# Swaps in an antibody Fv against a plant lipocalin-domain protein

Target sequence: MTEKELKVVKGLDLKRYMGRWYEIASFQSFFQPKDGRDTRATYTLKDDGTVHVLNETWTGGKRISIEGYASKADPKSDEAKLKVKFNLVPIVGDYWVLYVDPGYQYAVVGEPRRKSLWILSRRSHLNKEIYDDLVKKAKEEGYDVSKLHKTPQSDTPPNEEGPVDTKGVWWFKSLFGK

Starting Fv: VH: QVQLQESGPGLVKPSETLSLTCTVSGFSSRYIIIHWVRQAPGKGLEWLGVINSSGRYIYNTPFTSRLTISVDTSKNQFSLKLSSVTAADTAVYYCAREDPFGLDHWGQGTLVTVSS VL: EIVLTQSPDFQSVTPKEKVTITCRASQSVAMWLHWYQQKPDQSPKLLIKHFSSLVSGIPSRFSGSGSGTDFTLTINSLEAEDAATYYCQQSYGFPYTFGQGTKLEIK

Structure prediction before any mutation:
Amino acid sequence: MTEKELKVVKGLDLKRYMGRWYEIASFQSFFQPKDGRDTRATYTLKDDGTVHVLNETWTGGKRISIEGYASKADPKSDEAKLKVKFNLVPIVGDYWVLYVDPGYQYAVVGEPRRKSLWILSRRSHLNKEIYDDLVKKAKEEGYDVSKLHKTPQSDTPPNEEGPVDTKGVWWFKSLFGK
Amino acid sequence: QVQLQESGPGLVKPSETLSLTCTVSGFSSRYIIIHWVRQAPGKGLEWLGVINSSGRYIYNTPFTSRLTISVDTSKNQFSLKLSSVTAADTAVYYCAREDPFGLDHWGQGTLVTVSS
Amino acid sequence: EIVLTQSPDFQSVTPKEKVTITCRASQSVAMWLHWYQQKPDQSPKLLIKHFSSLVSGIPSRFSGSGSGTDFTLTINSLEAEDAATYYCQQSYGFPYTFGQGTKLEIK
Repeated sequence: MTEKELKVVKGLDLKRYMGRWYEIASFQSFFQPKDGRDTRATYTLKDDGTVHVLNETWTGGKRISIEGYASKADPKSDEAKLKVKFNLVPIVGDYWVLYVDPGYQYAVVGEPRRKSLWILSRRSHLNKEIYDDLVKKAKEEGYDVSKLHKTPQSDTPPNEEGPVDTKGVWWFKSLFGK
Repeated sequence: QVQLQESGPGLVKPSETLSLTCTVSGFSSRYIIIHWVRQAPGKGLEWLGVINSSGRYIYNTPFTSRLTISVDTSKNQFSLKLSSVTAADTAVYYCAREDPFGLDHWGQGTLVTVSS
Repeated sequence: EIVLTQSPDFQSVTPKEKVTITCRASQSVAMWLHWYQQKPDQSPKLLIKHFSSLVSGIPSRFSGSGSGTDFTLTINSLEAEDAATYYCQQSYGFPYTFGQGTKLEIK
């Protein structure tokens, strides 16, 4: 008995997908900081076609970060399926873009076991009608959307930089559906 | 221009501790990932472990009880200690920097001989 | 632990010929496989990263291909200076591992 495979975006323009994405909602794992806020990812395309990943969140007023790298799972496929490895983390995660709007402003990201789900936006806040439509897309792909947790986002997101590896281990645990 | 240089004693007695230092230059205060790799005479490359400038590390499984890798960020120095050495630990020891996909800069290597 | 098996172990080749070295992984490493050249009494030198990306300064006669479990290093027109031992290495999982090496000799 085989579950229906998740449908992913085809022909994703990686260059347009790069830049900053704010986490609007995600599946919160048991290991995540309960007071995590302003969670965001910054993606940079490198000359060799790989993607530098910087994930950030704030807890207790302090920045937590982790650096990683992603690349296409299959270079011959047009499917938006990437493998992500965070620095000095022994596990490789799946990163599947399930939806992106034509303007590359909103995205739905998951992985094949439906244990992780992210609603991402270029802005730190997302219009309710757009949010509800993105959640509906995930539900149509078989996600239990009742597990989504809205991520607190400040009206003016933090504009600071710091070390790229501070103890952001919770991202890889979230990617692996624990 | 990144440069790595291994240093340490070339001769170590059995059962003692092998101790090496990798000095890294050509970086401004940047995040660095350093691997240790060894090569026994006439043999292939063997990965020992990795450390980053924040002090997070991973060791190859056979070495977890004997290997210590550390960093002194004030001196841009990375250290390797391997305890309880035997003749099987005779090798050229390299430090190498990871540019996320591959070890793009290597030290010249230093031969360590384990002999009575 | 991901085992990398290279083929052949050793090859004697004539200049200007095409040389192919294969690397087979015991499980998928996606595209996170890299190739090194090591000349006698020298440190290894990174040739190709991320299965097919040629490192700056490496001659274009070197190329890499493959994915998953099967990877190939190709030298399209061998030159005398290419006599060396070649290693593949995966960075998909810890521990990082190397293939056993392929020694190329000129004629």

The target was a lipocalin/cytosolic fatty-acid binding domain-containing protein from Pentapetalae. The site covered target strands carrying T50, Y69, S71 and K83 to K85, a loop around L88, and another loop bearing V164 and D165. Heavy CDR-H2 gathered around target L88 and D165, CDR-H3 lay against target Y69, and the light chain covered target S71 and K85.

Structures and binding effects were all model predictions, and experiments might show otherwise. Numbering ran sequentially along each chain, not by an antibody scheme.

## 1. Light H50Q

Light H50, in CDR-L2, rested against target T50 and S71 and hydrogen-bonded to the serine. Introduced into the starting design, H50Q was a large setback for predicted binding.

The variant could not be placed reliably, so it offered no new contacts to read. Glutamine can also form hydrogen bonds, which suggested that the flat, compact ring mattered against these strands.

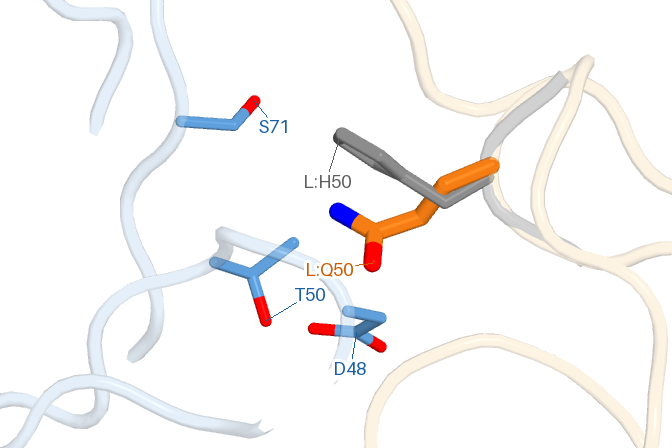
Light H50Q laid onto the earlier pose, with the old side chain gray, the new one orange, and target D48, T50 and S71 blue. Dashes in these pictures mark polar contacts in a single prediction; the text follows the consensus of the predictions, so the two can differ.

## 2. Heavy R56I

Heavy R56, in CDR-H2, lay along target L88 and made a salt bridge with target D165. With R56I, the target was expected to be held more weakly.

The pose shifted, and isoleucine found no lasting contact. Heavy N52 and S54 lost their hydrogen bonds to target D165, and light F51 left target P75. Arginine's reach and charge probably helped position the D165 loop.

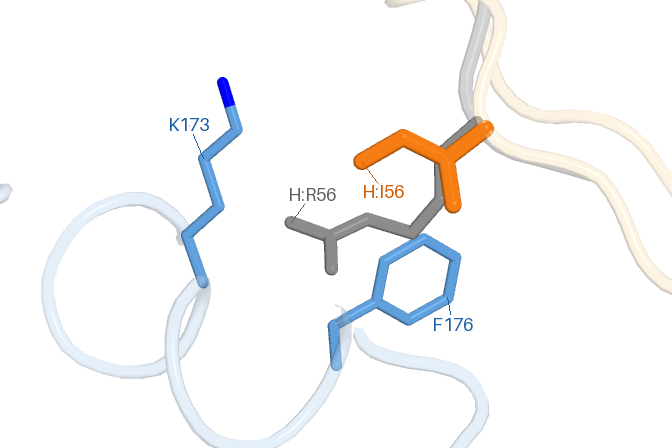
Heavy R56I with target K173 and F176, the old binder laid onto the new pose.

## 3. Heavy N52Y

Heavy N52, also in CDR-H2, touched target L88 and hydrogen-bonded to target D165. Against the target, N52Y made for a far worse predicted binder than the starting design.

No trustworthy pose emerged. A tyrosine ring was probably too bulky for a spot where a short amide fitted between the target loops.

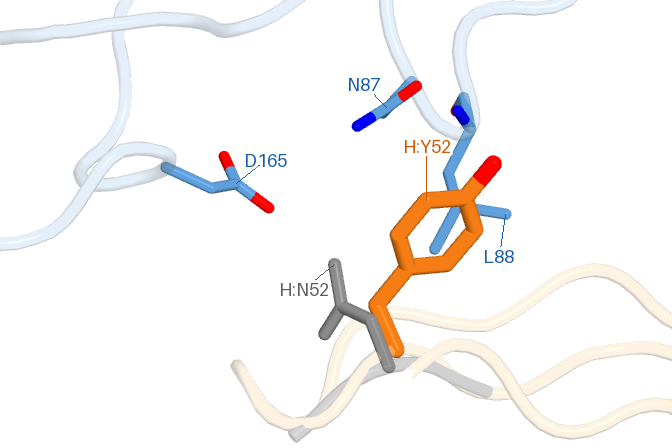
Heavy N52Y laid onto the earlier pose, with target N87, L88 and D165.

## 4. Heavy D99T

Heavy D99, in CDR-H3, only grazed target K46. Predicted affinity with D99T showed a steep decline from the starting design.

The binding arrangement became uncertain, a result that so faint a contact did not explain. The carboxylate may have attracted the lysine from a distance or supported the shape of CDR-H3.

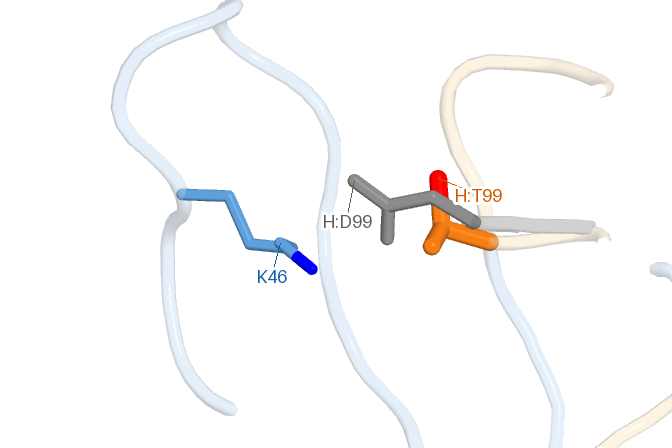
Heavy D99T laid onto the earlier pose, with target K46.

## 5. Heavy Y31F

Heavy Y31, in CDR-H1, leaned on target V164. Set against Y31F, the starting design was predicted to be by far the better binder.

The variant had no dependable pose. Only a hydroxyl had been removed, and it had shown no hydrogen bond to the target, so the contacts left this loss unexplained.

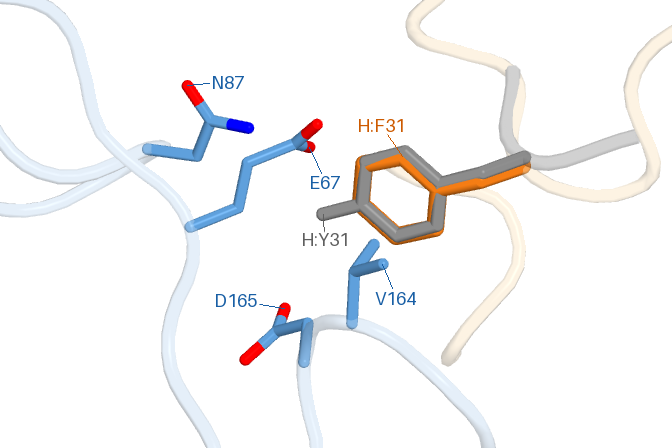
Heavy Y31F laid onto the earlier pose, with target E67, N87, V164 and D165.

## 6. Heavy F101L

Heavy F101, in CDR-H3, sat against target T50 and Y69. The predicted call on F101L was enhanced binding, and this variant became the best design so far.

Leucine made no consistent target contact, so new interactions did not account for the gain. A smaller, still nonpolar side chain may have let the loop settle more comfortably beside the strands.

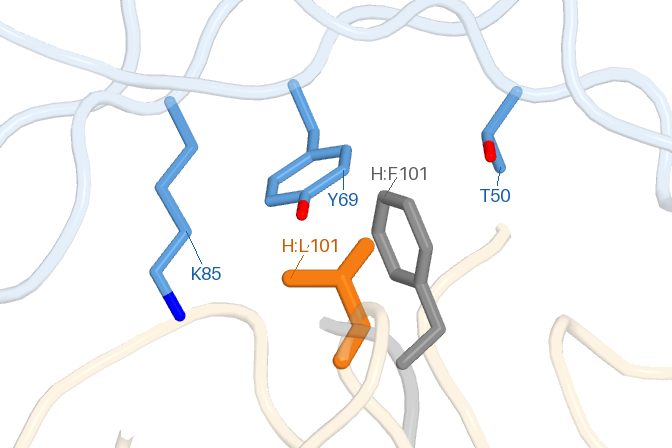
Heavy F101L with target T50, Y69 and K85.

## 7. Heavy I51Y

Heavy I51, in CDR-H2, just brushed target L88. Introduced into the binder carrying heavy F101L, I51Y was a major setback for modelled binding.

No reliable complex resulted. With so little target contact, isoleucine probably served to brace CDR-H2 from within, and a larger ring may have displaced its neighbours.

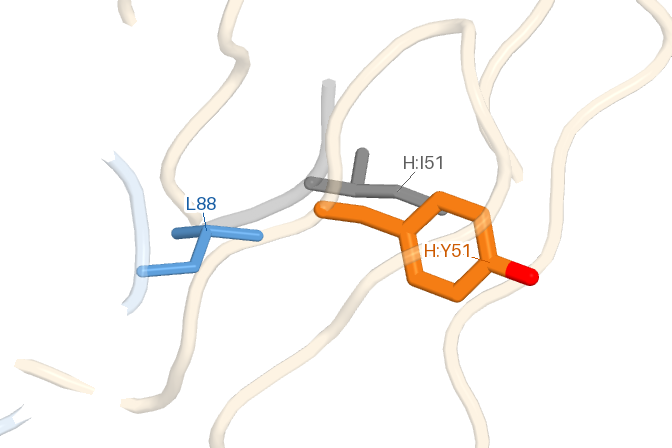
Heavy I51Y with target L88.

## 8. Heavy R56I on the F101L background

In the best design so far, heavy R56 touched target K167 as well as L88 and kept its salt bridge with target D165. With R56I, the predicted hold on the target was again weaker.

This time isoleucine retained contact with target L88. However, heavy N52 and S54 again lost their bonds to target D165, and heavy Y31 came off target V164. Nonpolar contact alone apparently could not replace arginine's link to that loop.

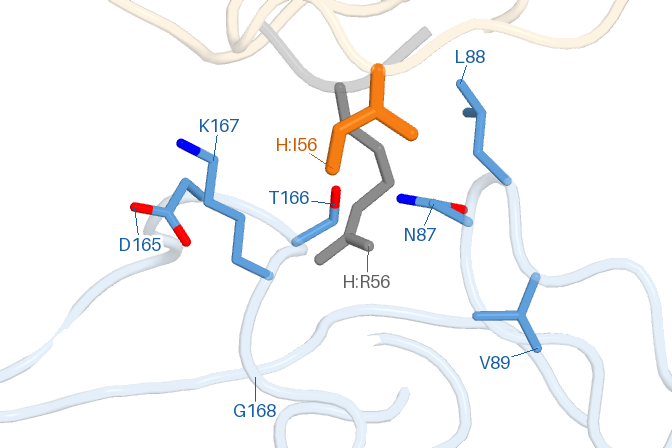
Heavy R56I with target residues including L88, D165 and K167.

## 9. Heavy L101D

Heavy L101 had no persistent partner on the target. L101D made for a much worse predicted binder than the best design so far.

Its position on the target was unresolved. Aspartate is costly to strip of water and may have been ill suited to the surface near target Y69. Reduced size alone was evidently not enough here, and leucine stayed.

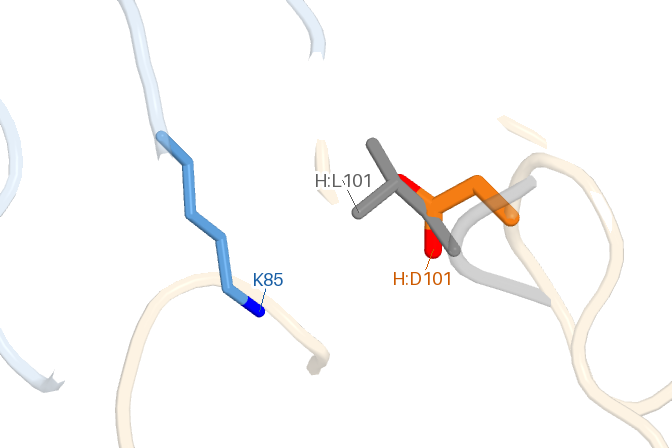
Heavy L101D laid onto the earlier pose, with target K85.

## 10. Heavy Y31D

Heavy Y31 still rested on target V164. Predicted affinity with Y31D showed no real departure from the best design so far, and the swap was not kept.

Aspartate sat near the like charge of target E67, as did heavy R30 near target K46. Target D165 lost its hydrogen bond with heavy N52 and its salt bridge with heavy R56, while that arginine gained a bond to the target L88 backbone. The new bond may have offset the losses. A ring was thus dispensable on this background, which left the earlier phenylalanine result puzzling.

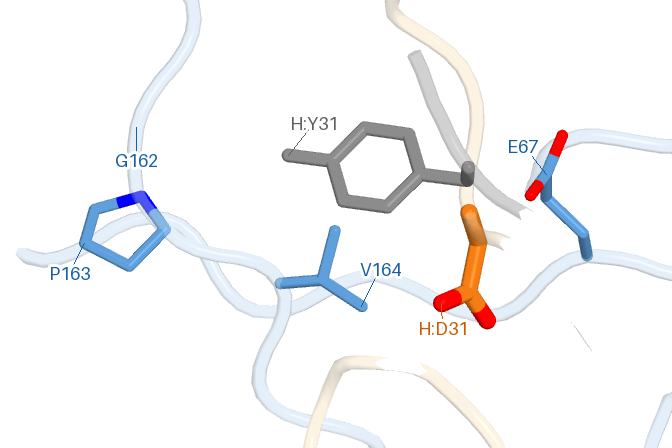
Heavy Y31D with target E67, G162, P163 and V164.

## 11. Light F51M

Light F51, in CDR-L2, lay against target P75. With F51M, the best design so far was roughly matched in predicted binding, and phenylalanine was retained.

Methionine scarcely reached the proline. That contact therefore seemed to contribute little.

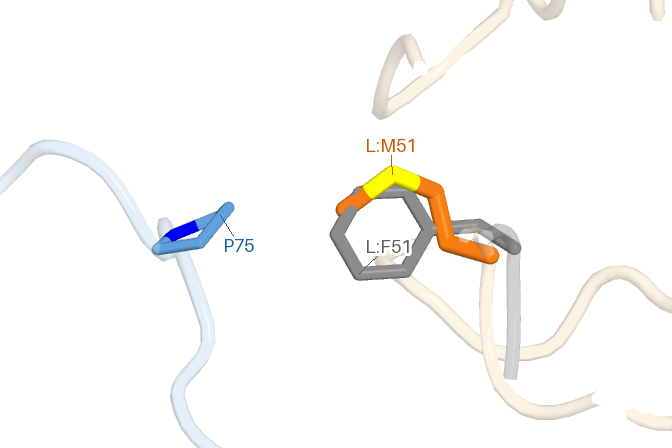
Light F51M with target P75.

## 12. Heavy R56V

Heavy R56 spanned target L88 and K167 while pairing with target D165. With R56V, the target was expected to be held less tightly than by the best design so far.

Valine touched only target L88, and heavy N52 and S54 lost their bonds to target D165. As with isoleucine, a short, uncharged side chain seemed unable to keep that loop engaged. Heavy Y31D had tolerated losing the salt bridge while keeping the heavy S54 bond, so the wider network probably mattered more than the charge pair alone.

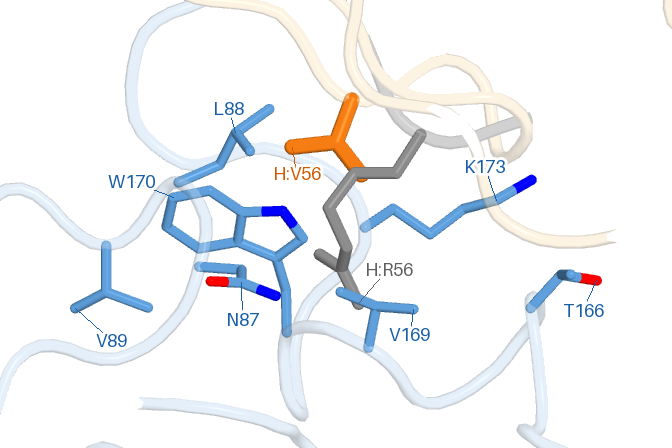
Heavy R56V with target residues including L88, T166, V169 and W170.

## 13. Heavy N52R

Heavy N52 linked target L88 and D165 in the best design so far. Introduced there, N52R was a severe setback for predicted binding.

No credible pose was found, although arginine could in principle pair with aspartate. Together with the tyrosine result, this pointed to a size limit that a favourable charge could not overcome.

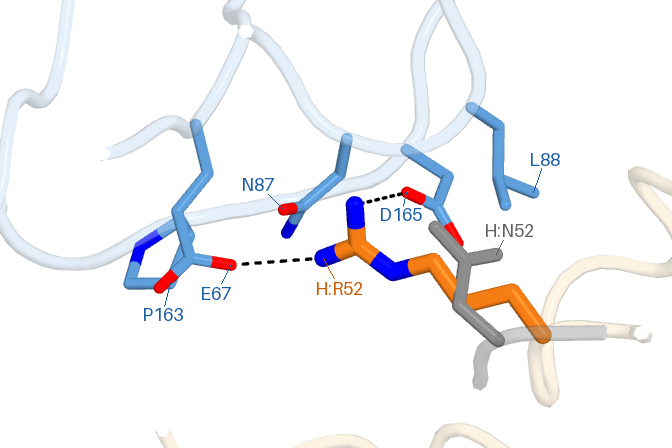
Heavy N52R with target E67, N87, L88, P163 and D165.

## 14. Light W32I

Light W32, in CDR-L1, hydrogen-bonded to target S71 and spread over target K83, K85 and V92. W32I made for a far poorer binder in the prediction than the best design so far.

The Fv could no longer be positioned with confidence. Isoleucine lacks both the indole NH and the broad face that suits the hydrocarbon stems of lysines, and either loss could have contributed.

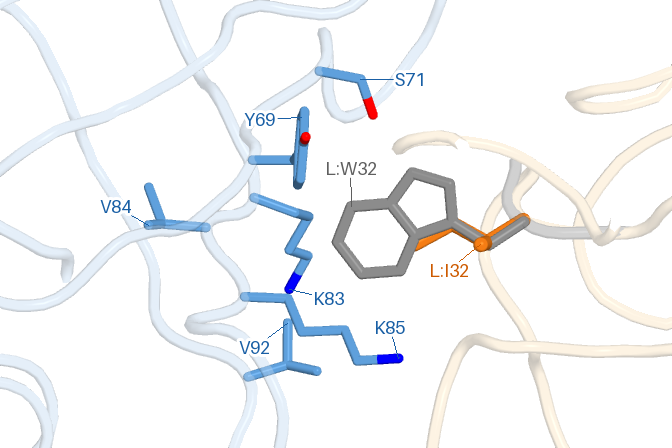
Light W32I laid onto the earlier pose, with target residues including S71, K83, K85 and V92.

## 15. Light F94Y

Light F94, in CDR-L3, nestled among target K85, L88, V89 and P90. With F94Y, the target was predicted to be held more tightly than by the best design so far, and the swap was kept.

Tyrosine preserved those contacts and added hydrogen bonds to target K85 and the target L88 backbone. The hydroxyl likely satisfied polar groups at the rim of a nonpolar patch without disturbing the ring's fit.

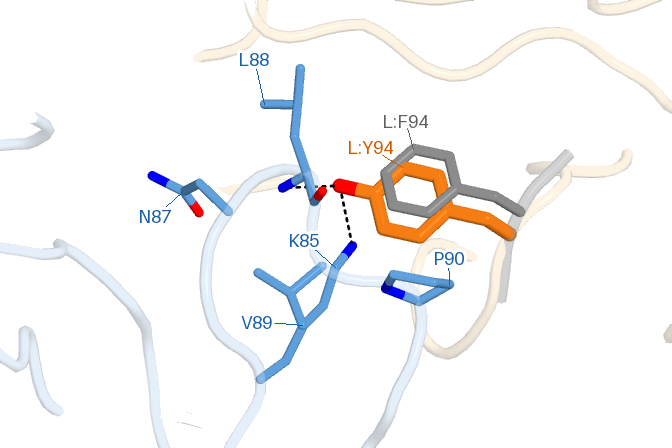
Light F94Y with target K85, N87, L88, V89 and P90.

## The final design and what the target favoured

The overall best carried heavy F101L and light F94Y. It was predicted to bind far better than the start, with a confidently modelled interface in which heavy L101 now touched target Y69.

Final Fv: VH: QVQLQESGPGLVKPSETLSLTCTVSGFSSRYIIIHWVRQAPGKGLEWLGVINSSGRYIYNTPFTSRLTISVDTSKNQFSLKLSSVTAADTAVYYCAREDPLGLDHWGQGTLVTVSS VL: EIVLTQSPDFQSVTPKEKVTITCRASQSVAMWLHWYQQKPDQSPKLLIKHFSSLVSGIPSRFSGSGSGTDFTLTINSLEAEDAATYYCQQSYGYPYTFGQGTKLEIK

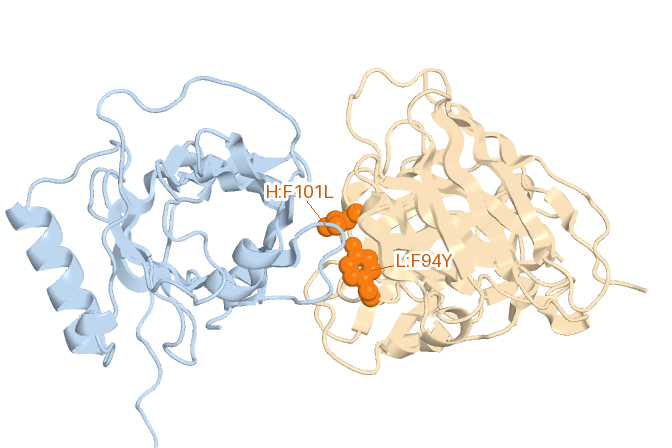
The final complex, with the target pale blue, the binder pale orange, and side chains differing from the start as orange spheres.

On the light chain, the predictions favoured rings that also form hydrogen bonds: W32 and H50 around target S71, and Y94 beside target K85 and L88. Light position 51 accepted either phenylalanine or methionine.

On the heavy chain, they favoured a small polar N52 and a long, positive R56, working with S54 at target D165. Heavy I33, V50 and I58 supplied nonpolar contact with target L88, though they were never varied. At heavy 101, a medium-sized nonpolar side chain was preferred to a ring or an acid.

The predictions argued against bulk at heavy 51 or 52, short hydrophobic residues at heavy 56, aspartate at heavy 101, and removing the rings at light 32 or 50. They also favoured leaving heavy D99 and avoiding phenylalanine at heavy 31, where modest contacts had given no warning of large predicted losses.